Client: What kind of surface does the binder cover on this glutathione-dependent peroxiredoxin from an unclassified gammaproteobacterium?

Consultant: It is a patch of helices and loops, with aromatic and aliphatic side chains among polar groups and lysines. The structures and outcomes we discuss all come from computation, so better or worse reflects a predicted interface, never a measured affinity.

Client: The target sequence is: MIQIGEKLPSAQLFKVGEKGIDELDSLEYVSNKKVVLVAVPGAFTPTCSFKQMPGFVDHADEILSKNVDEIICVAVTNPFVMKAWGKSLSVGEKITMLADGNGAFAKACDLELDLSVMGIGKVSSRYAIIIEDGTVTSFLDEGGGGFALSSAENILEKL

The starting design, a 94-residue minibinder, is: GLTEEEIAREIFEEAERNTFAGFAEAVADIDDEELRQRALDRARELRRDFRHAFDNNADGGFSFDEFDDLPASYHRRMYRLMRRVEDEYDRRHS

Predicted complex (target, then binder):
């Protein structure tokens, strides 16, 4: 569960590494850092690909200049998809694309979005958070898949 | 380990499915049944075009370089379609 003032939930995340798939723990990964994390319902979807994430790409340098060590994007999918999607967005080294490949992080955060009625299954709700040494300090929660609060612009207002 | 073609197939399947699902979600609330249905039909055509482009590459001696931009092109076309649907809705109902 995400709560301001509490540690980020611990769960398994994945990324493509040099020799395959690197596994990491969410809480351990964000410890000793200031991090902006954005979670999206899915890779390659229009809202994520053409509004939300381009906004984070366009503002990445400004966000990083506010003592942010890393910008992370997370979606419930496999790490190969996240890497390909990051390439399509031209994230370069400015945004780290992490896969919630087993849905464990979305579940641990209690932020699953059940789209089974549309034939999609369980994915992540859309949200953005600021994390300082593993502690959540801001939480821009859409409460589902909408896009009104969790923008790069609104993150910048909280930094 | 996985070949480049096997990796591309994993990417293709996720991108193909998720892009259409995201589009379907986006149009679900449009209060104009004819427009919504036409939008979904057009999205299905774009999905088939993406599938055909992937299949043709795989059948012709697979090239990852040829594949590399296909998911982004498909998403961009879906984005443009969504914008056209929104503009048409506003034109009909404003």
């Amino acid at each position: 569960m995400i709560q301001i003032g509490e540690k980020l939930p611990s769960a398994q995340l994945f990324k493509v590494g040099e020799k395959g798939i690197d596994e990491l723990d969410s809480l351990e990964y964000v410890s000793n850092k200031k991090v902006v994390l954005v979670a999206v319902p899915g890779a390659f979807t229009p809202t994520c690909s053409f509004k939300q994430m381009p906004g984070f790409v366009d503002h990445a340098d400004e966000i990083l200049s506010k003592n942010v060590d890393e910008i992370i994007c997370v979606a419930v999918t496999n790490p190969f998809v996240m890497k390909a999607w990051g390439k399509s967005l031209s994230v370069g080294e400015k945004i780290t694309m992490l896969a919630d490949g087993n849905g464990a992080f979305a579940k641990a955060c209690d932020l699953e979005l059940d789209l089974s009625v549309m034939g999609i299954g369980k994915v992540s709700s859309r949200y953005a958070i600021i994390i300082e040494d593993g502690t959540v300090t801001s939480f821009l929660d859409e409460g589902g898949g909408g896009f009104a609060l969790s923008s790069a612009e609104n993150i910048l207002e909280k930094l | 380990g996985l070949t480049e073609e096997e990796i591309a197939r994993e990417i293709f399947e996720e991108a193909e499915r998720n892009t259409f699902a995201g589009f379907a979600e986006a149009v679900a609330d449009i209060d104009d049944e004819e427009l919504r249905q036409r939008a979904l039909d057009r999205a299905r055509e774009l999905r088939r075009d993406f599938r055909h482009a992937f299949d043709n590459n795989a059948d012709g001696g697979f090239s990852f370089d040829e594949f590399d931009d296909l998911p982004a092109s498909y998403h961009r076309r879906m984005y443009r379609l969504m914008r056209r649907v929104e503009d048409e809705y506003d034109r009909r109902h404003s």

Every mutation I name is in the binder. What does E14R do?

Consultant: It reverses a charge in the first helix. The starting design has no reliable placement on the target, so its residues have no known partners. The mutant is predicted to destabilize the complex, and it has no trustworthy pose to show why.

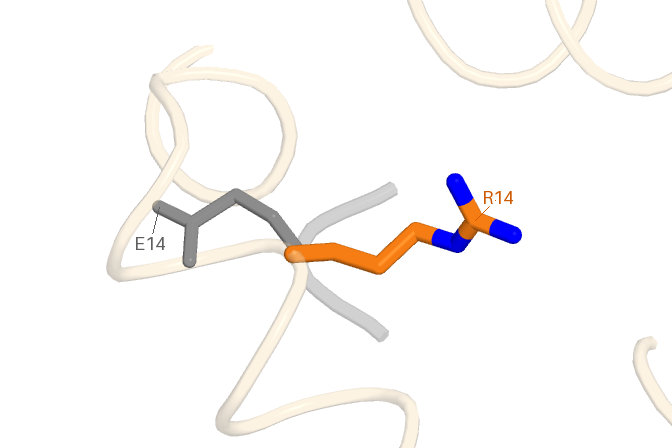
Close-up of E14R, with the old binder overlaid on the new pose, the old side chain gray and the new one orange; target residues would be blue, but none is near enough to draw. Here and below, any dashes link polar atoms that lie close in one sampled model; the discussion ignores those that don't recur across predictions.

Client: What about L2V+D68Y?

Consultant: These shorten a loop side chain near the N-terminus and replace an acid in the third helix with an aromatic ring. The result is a predicted loss. The binder's position remains uncertain, so I can't trace it to a contact.

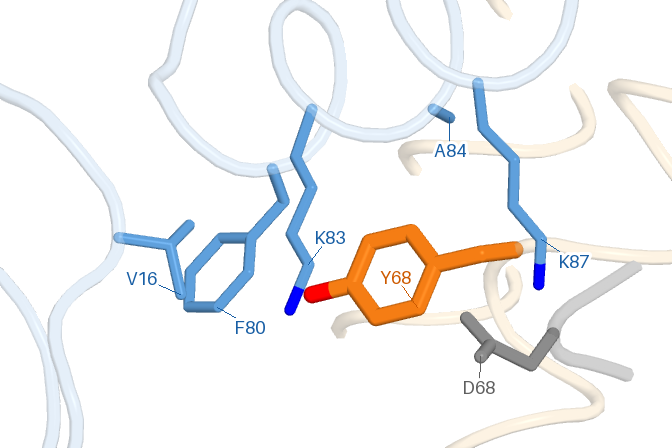
D68Y near target F80, K83, A84 and K87, with the old binder overlaid on the new pose.

Client: And I7V+D68N+Y79W+R83K?

Consultant: I7V trims the first helix. In the third, D68N removes a charge, Y79W enlarges a ring and R83K keeps a positive charge. Together they are predicted to destabilize the complex. With no dependable pose, their effects can't be separated.

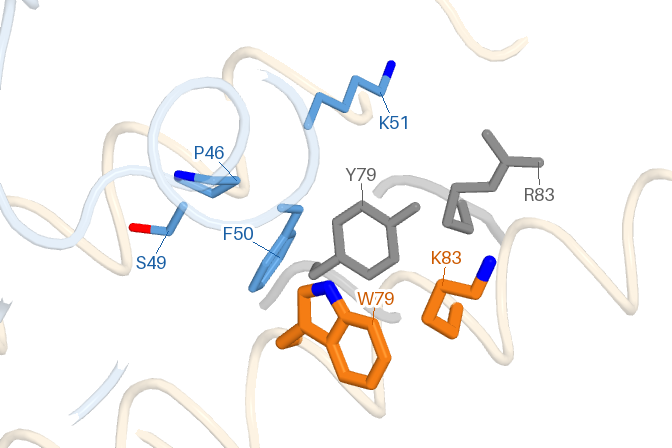
Y79W and R83K beside target P46, S49, F50 and K51.

Client: How does I11Y+A28G fare?

Consultant: Both are in the first helix, where one adds a bulky ring and the other removes a methyl group. This is a predicted loss, again without a settled pose. Glycine tends to loosen helices, but that is only a possible cause.

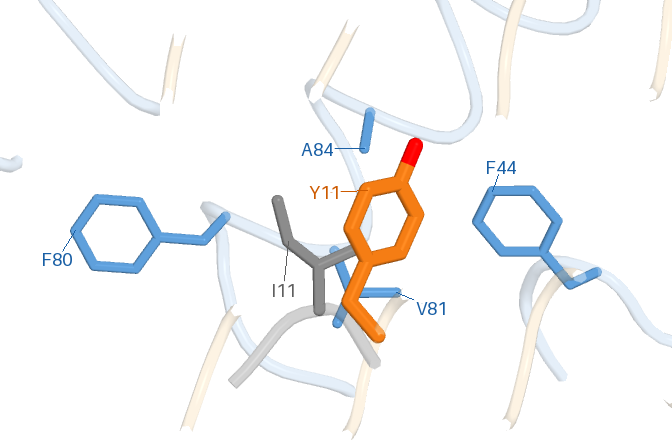
I11Y with target F44, F80, V81 and A84.

Client: Suppose the mutant is R76I+Y79F.

Consultant: That makes the third helix more hydrophobic, removing a charge and a hydroxyl. It is predicted to destabilize the complex. The added hydrophobicity produces no definite binding mode, leaving no contacts to interpret.

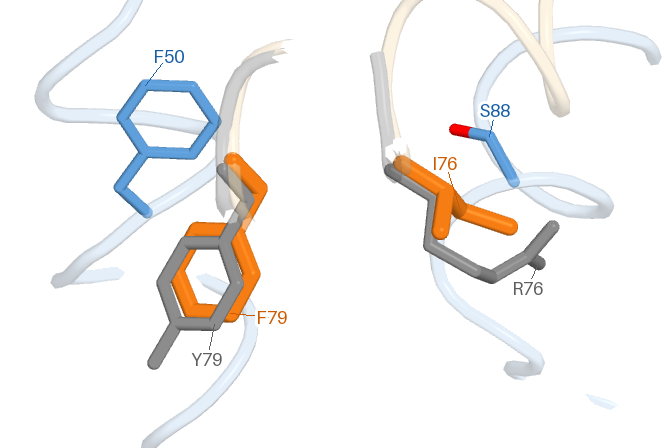
R76I and Y79F near target F50 and S88, with the old binder overlaid on the new pose.

Client: What happens with A15V+P71V+H75V+R76N?

Consultant: One valine enters the first helix, while the third takes two valines and an asparagine. Against the starting design, still the current lead, the set gives a predicted loss. Its placement is unresolved, and no single mutation can be blamed.

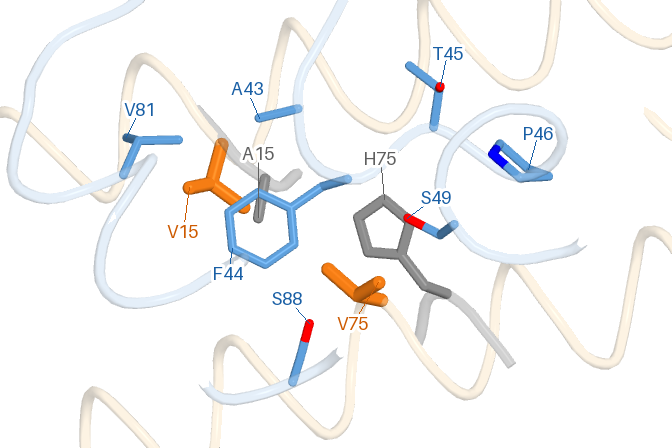
H75V and A15V among target residues including F44, T45, V81 and S88.

Client: How about N56E+D68E+H75V+Y79R?

Consultant: N56E adds an acid to the second helix. In the third, an acid grows longer, a histidine becomes valine and a tyrosine becomes arginine. None of the old residues has an established partner. The outcome is a large predicted gain, and this mutant becomes the current lead.

The binder now has a definite pose. Its E68 lies against target K87 and forms a salt bridge with it, V75 packs against target F44 and S88, and R79 rests on target F50 and P54. E56 makes no lasting contact. A charge pair combined with nonpolar packing plausibly anchors the third helix, though the credit belongs to the set. H75V also appeared in the previous mutant, so it does not guarantee a pose.

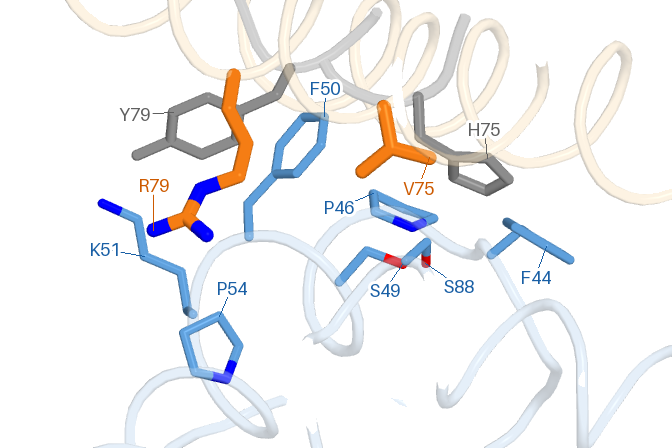
H75V and Y79R with target residues including F44, F50, P54 and S88.

Client: Building on that, what does E14Y+N18K+E68W+R79M do?

Consultant: In the first helix, E14 hydrogen-bonds to target T77 and packs against V81. Binder N18 hydrogen-bonds to the backbone of target A43 and lies against F44 and T45. E68 and R79 have the partners just described. Replacing all four brings a large predicted loss, and the pose becomes unreliable. Disturbing hydrogen bonds and a salt bridge together probably costs too much, though each share is unknown.

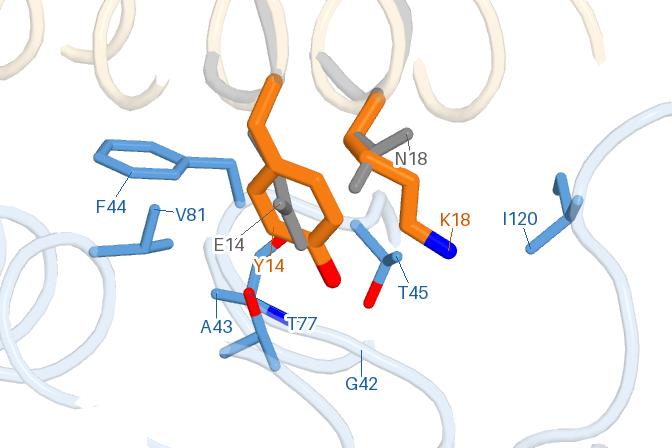
N18K and E14Y near target A43, F44, T45, T77 and V81, with the mutant overlaid on the earlier design's pose.

Client: What about A15V alone?

Consultant: In the current lead, A15 sets its methyl group against target F44. Valine is predicted to destabilize the complex greatly, leaving no credible pose. The first helix probably passes too close to that ring to fit a branched side chain, and valine also favors helices less than alanine does.

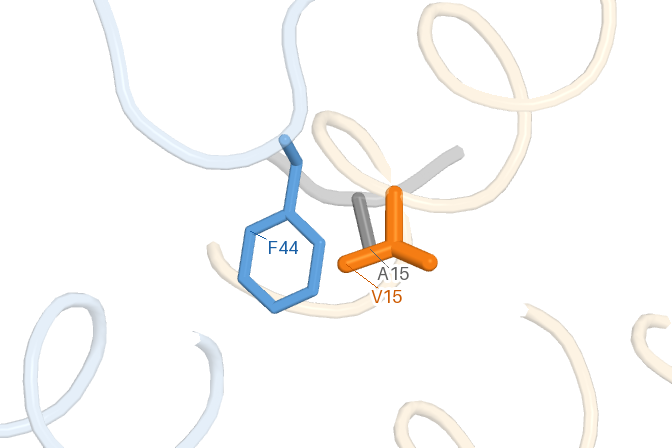
A15V next to target F44.

Client: And E10Q+A72L?

Consultant: E10, in the first helix, only grazes target N78 and V81, while A72, in the third, sits against target S88. The pair causes a large predicted loss, and the binder no longer docks consistently. Leucine may crowd a spot sized for alanine, but the lost charge at position 10 could also matter.

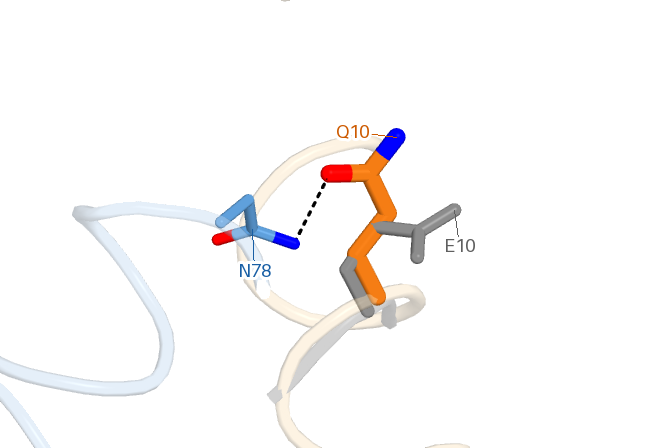
E10Q beside target N78.

Client: What does E68D do?

Consultant: It keeps the charge but shortens, by one methylene, the side chain that pairs with target K87. The predicted loss is large, and the defined pose disappears. Aspartate probably cannot reach the lysine or lie along it as well as glutamate. Since this reverses just one of the mutations in the current lead, it shows that D68E matters to that design.

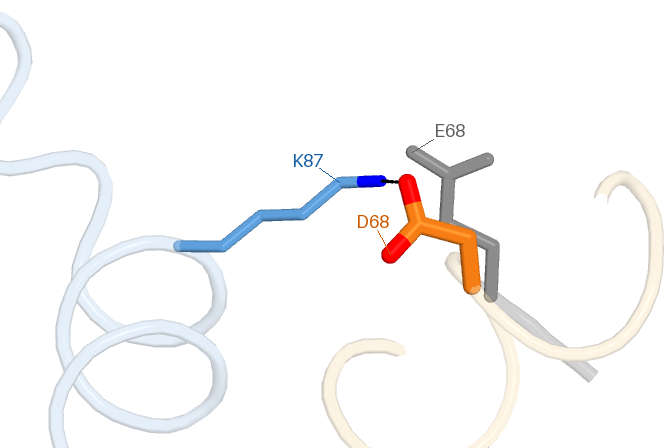
E68D beside target K87.

Client: What if the mutant is A8R+A15V+H52R+E68D?

Consultant: A8 in the first helix and H52 in the second have no regular target partners, whereas A15 touches target F44 and E68 pairs with target K87. The combination is predicted to destabilize the complex severely, with no reliable pose. A15V and E68D each do that alone, so all we learn about the arginines is that they provide no rescue.

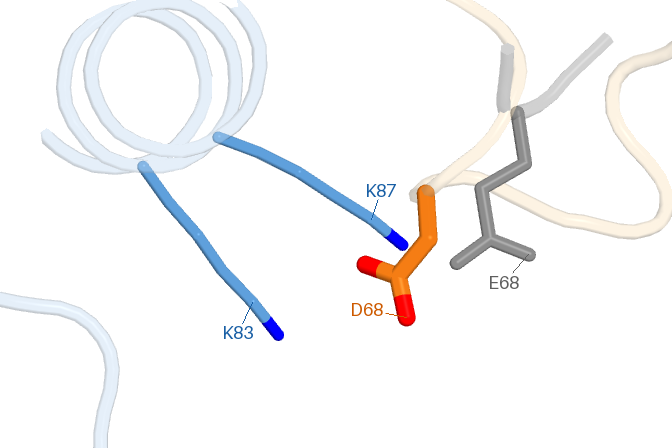
E68D with target K83 and K87.

Client: How does M78F turn out?

Consultant: M78, in the third helix, just brushes target F50. Phenylalanine gives a predicted loss. The new ring still only skims F50, and binder T19 loses its backbone-to-backbone hydrogen bond with target F44. The extra bulk may shift the neighboring helix without adding useful packing.

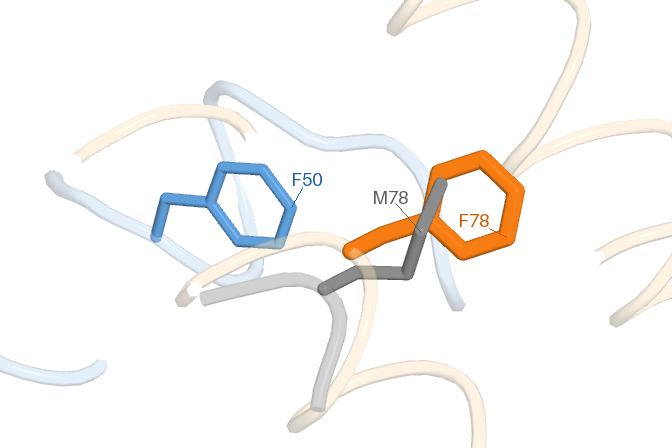
M78F near target F50.

Client: And I7V by itself?

Consultant: I7, early in the first helix, packs against target F80. Removing one carbon is predicted to destabilize the complex. Valine still touches F80, so the contacts offer no clear explanation, though a smaller side chain may cover the ring less fully.

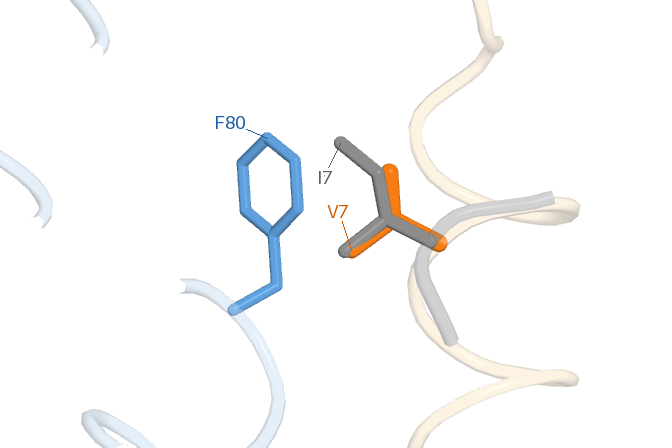
I7V against target F80.

Client: What about I7A+A15L+T19V+V75Y?

Consultant: I7 touches target F80, A15 touches target F44, and V75 touches target F44 and S88. T19, in the first helix, packs against target F50 and hydrogen-bonds to the backbone of F44 through both its own backbone and its side chain. This mutant shows a large predicted loss and has no dependable placement. Shrinking position 7 and enlarging position 15 both echo earlier losses, and tyrosine may crowd F44 further. T19V can't be judged in this company.

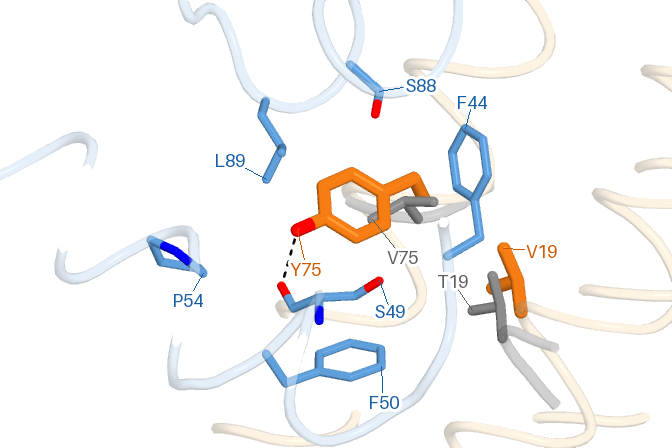
V75Y and T19V among target residues including F44, F50, S88 and L89.

Client: What does T19L do?

Consultant: It replaces that threonine with a longer, nonpolar side chain, removing the hydroxyl that bonds to the backbone of target F44. The mutation is predicted to stabilize the complex greatly, and it is carried forward in the current lead.

L19 keeps the backbone-to-backbone hydrogen bond and packs against target P46 as well as F50. Elsewhere, binder N18 now touches target I120, and binder E86 forms a salt bridge with target K51. Leucine probably suits this hydrophobic corner and seats the binder better, outweighing the lost side-chain hydrogen bond.

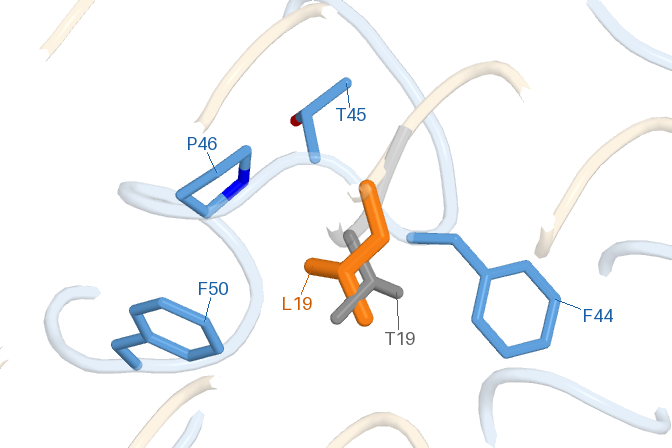
T19L with target F44, T45, P46 and F50.

Client: With L19 in place, how does A15V fare?

Consultant: A15 still rests on target F44 in the current lead. The swap produces a large predicted loss. This time a pose survives and V15 touches F44, but binder I11 loses contact with that ring and binder N18 with target I120. That fits the idea of valine acting as a wedge that pushes the first helix away.

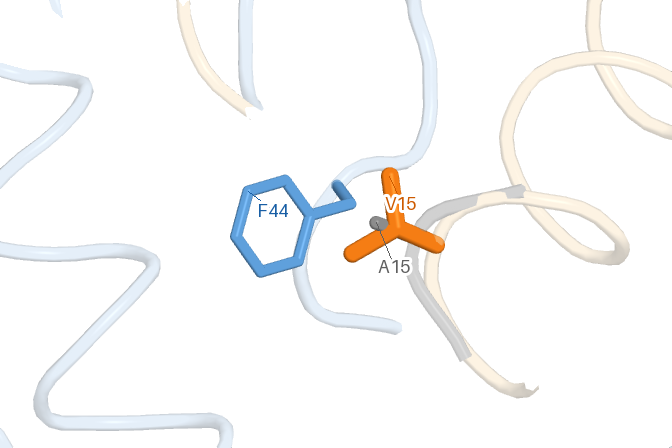
A15V against target F44.

Client: And M82F+R83F?

Consultant: Both are in the third helix. M82 packs against target F50, while R83 has no persistent partner. The two phenylalanines yield a predicted gain, and both are kept.

Binder F82 packs against target F50 and K51, and F83 also reaches F50. There are costs: I11 no longer touches target F44, and L19 loses both its backbone hydrogen bond to F44 and its contact with target P46. Enclosing F50 with aromatic rings seems to more than compensate, although neither mutation is tested alone.

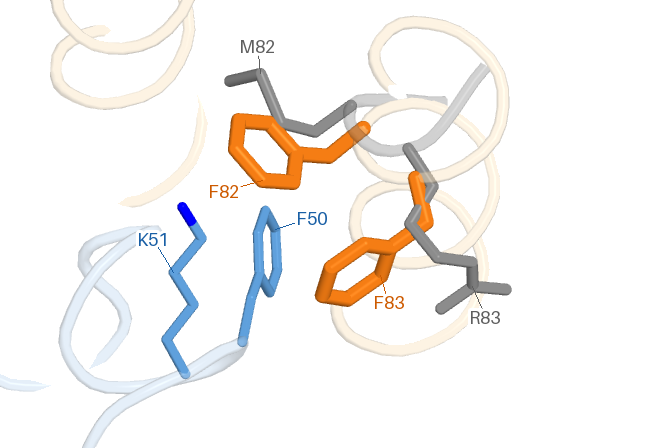
M82F and R83F around target F50 and K51.

Client: Which design comes out best overall?

Consultant: That last mutant, which carries T19L+N56E+D68E+H75V+Y79R+M82F+R83F. It has a well-defined modelled interface and a large predicted gain over the start. Its sequence is: GLTEEEIAREIFEEAERNLFAGFAEAVADIDDEELRQRALDRARELRRDFRHAFDENADGGFSFDEFEDLPASYVRRMRRLFFRVEDEYDRRHS

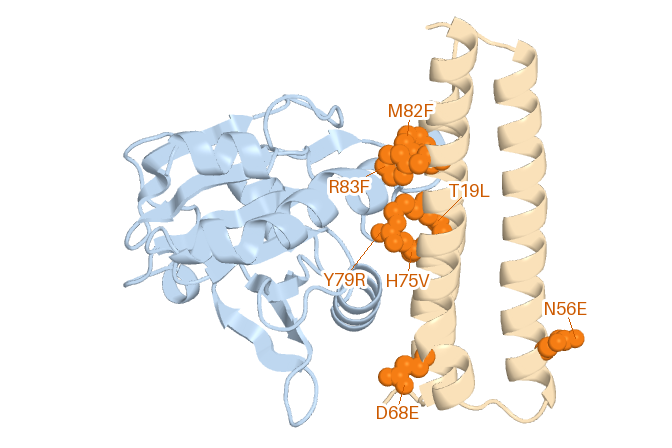
The whole final complex, with the target pale blue, the binder pale orange and side chains that differ from the start as orange spheres.

Client: So what does this target want from a binder?

Consultant: The predictions favor nonpolar cover for its phenylalanines, sized to each site. Target F44 takes compact neighbors, with binder A15, P71 and V75 against it. Target F50 accepts larger ones: L19, M78, R79, F82 and F83. Target F80 is covered by isoleucines at binder positions 7 and 11.

Around that packing, the favored design places acids opposite target lysines, with E68 and D69 at K87 and E86 at K51. It also keeps hydrogen bonds from binder E14 to target T77 and from binder N18 to the backbone of target A43, though their individual value is not isolated.

The predictions argue against enlarging A15, shortening E68 or I7, and putting phenylalanine at position 78. Side-chain length and shape seem to matter here even when charge or hydrophobic character is preserved.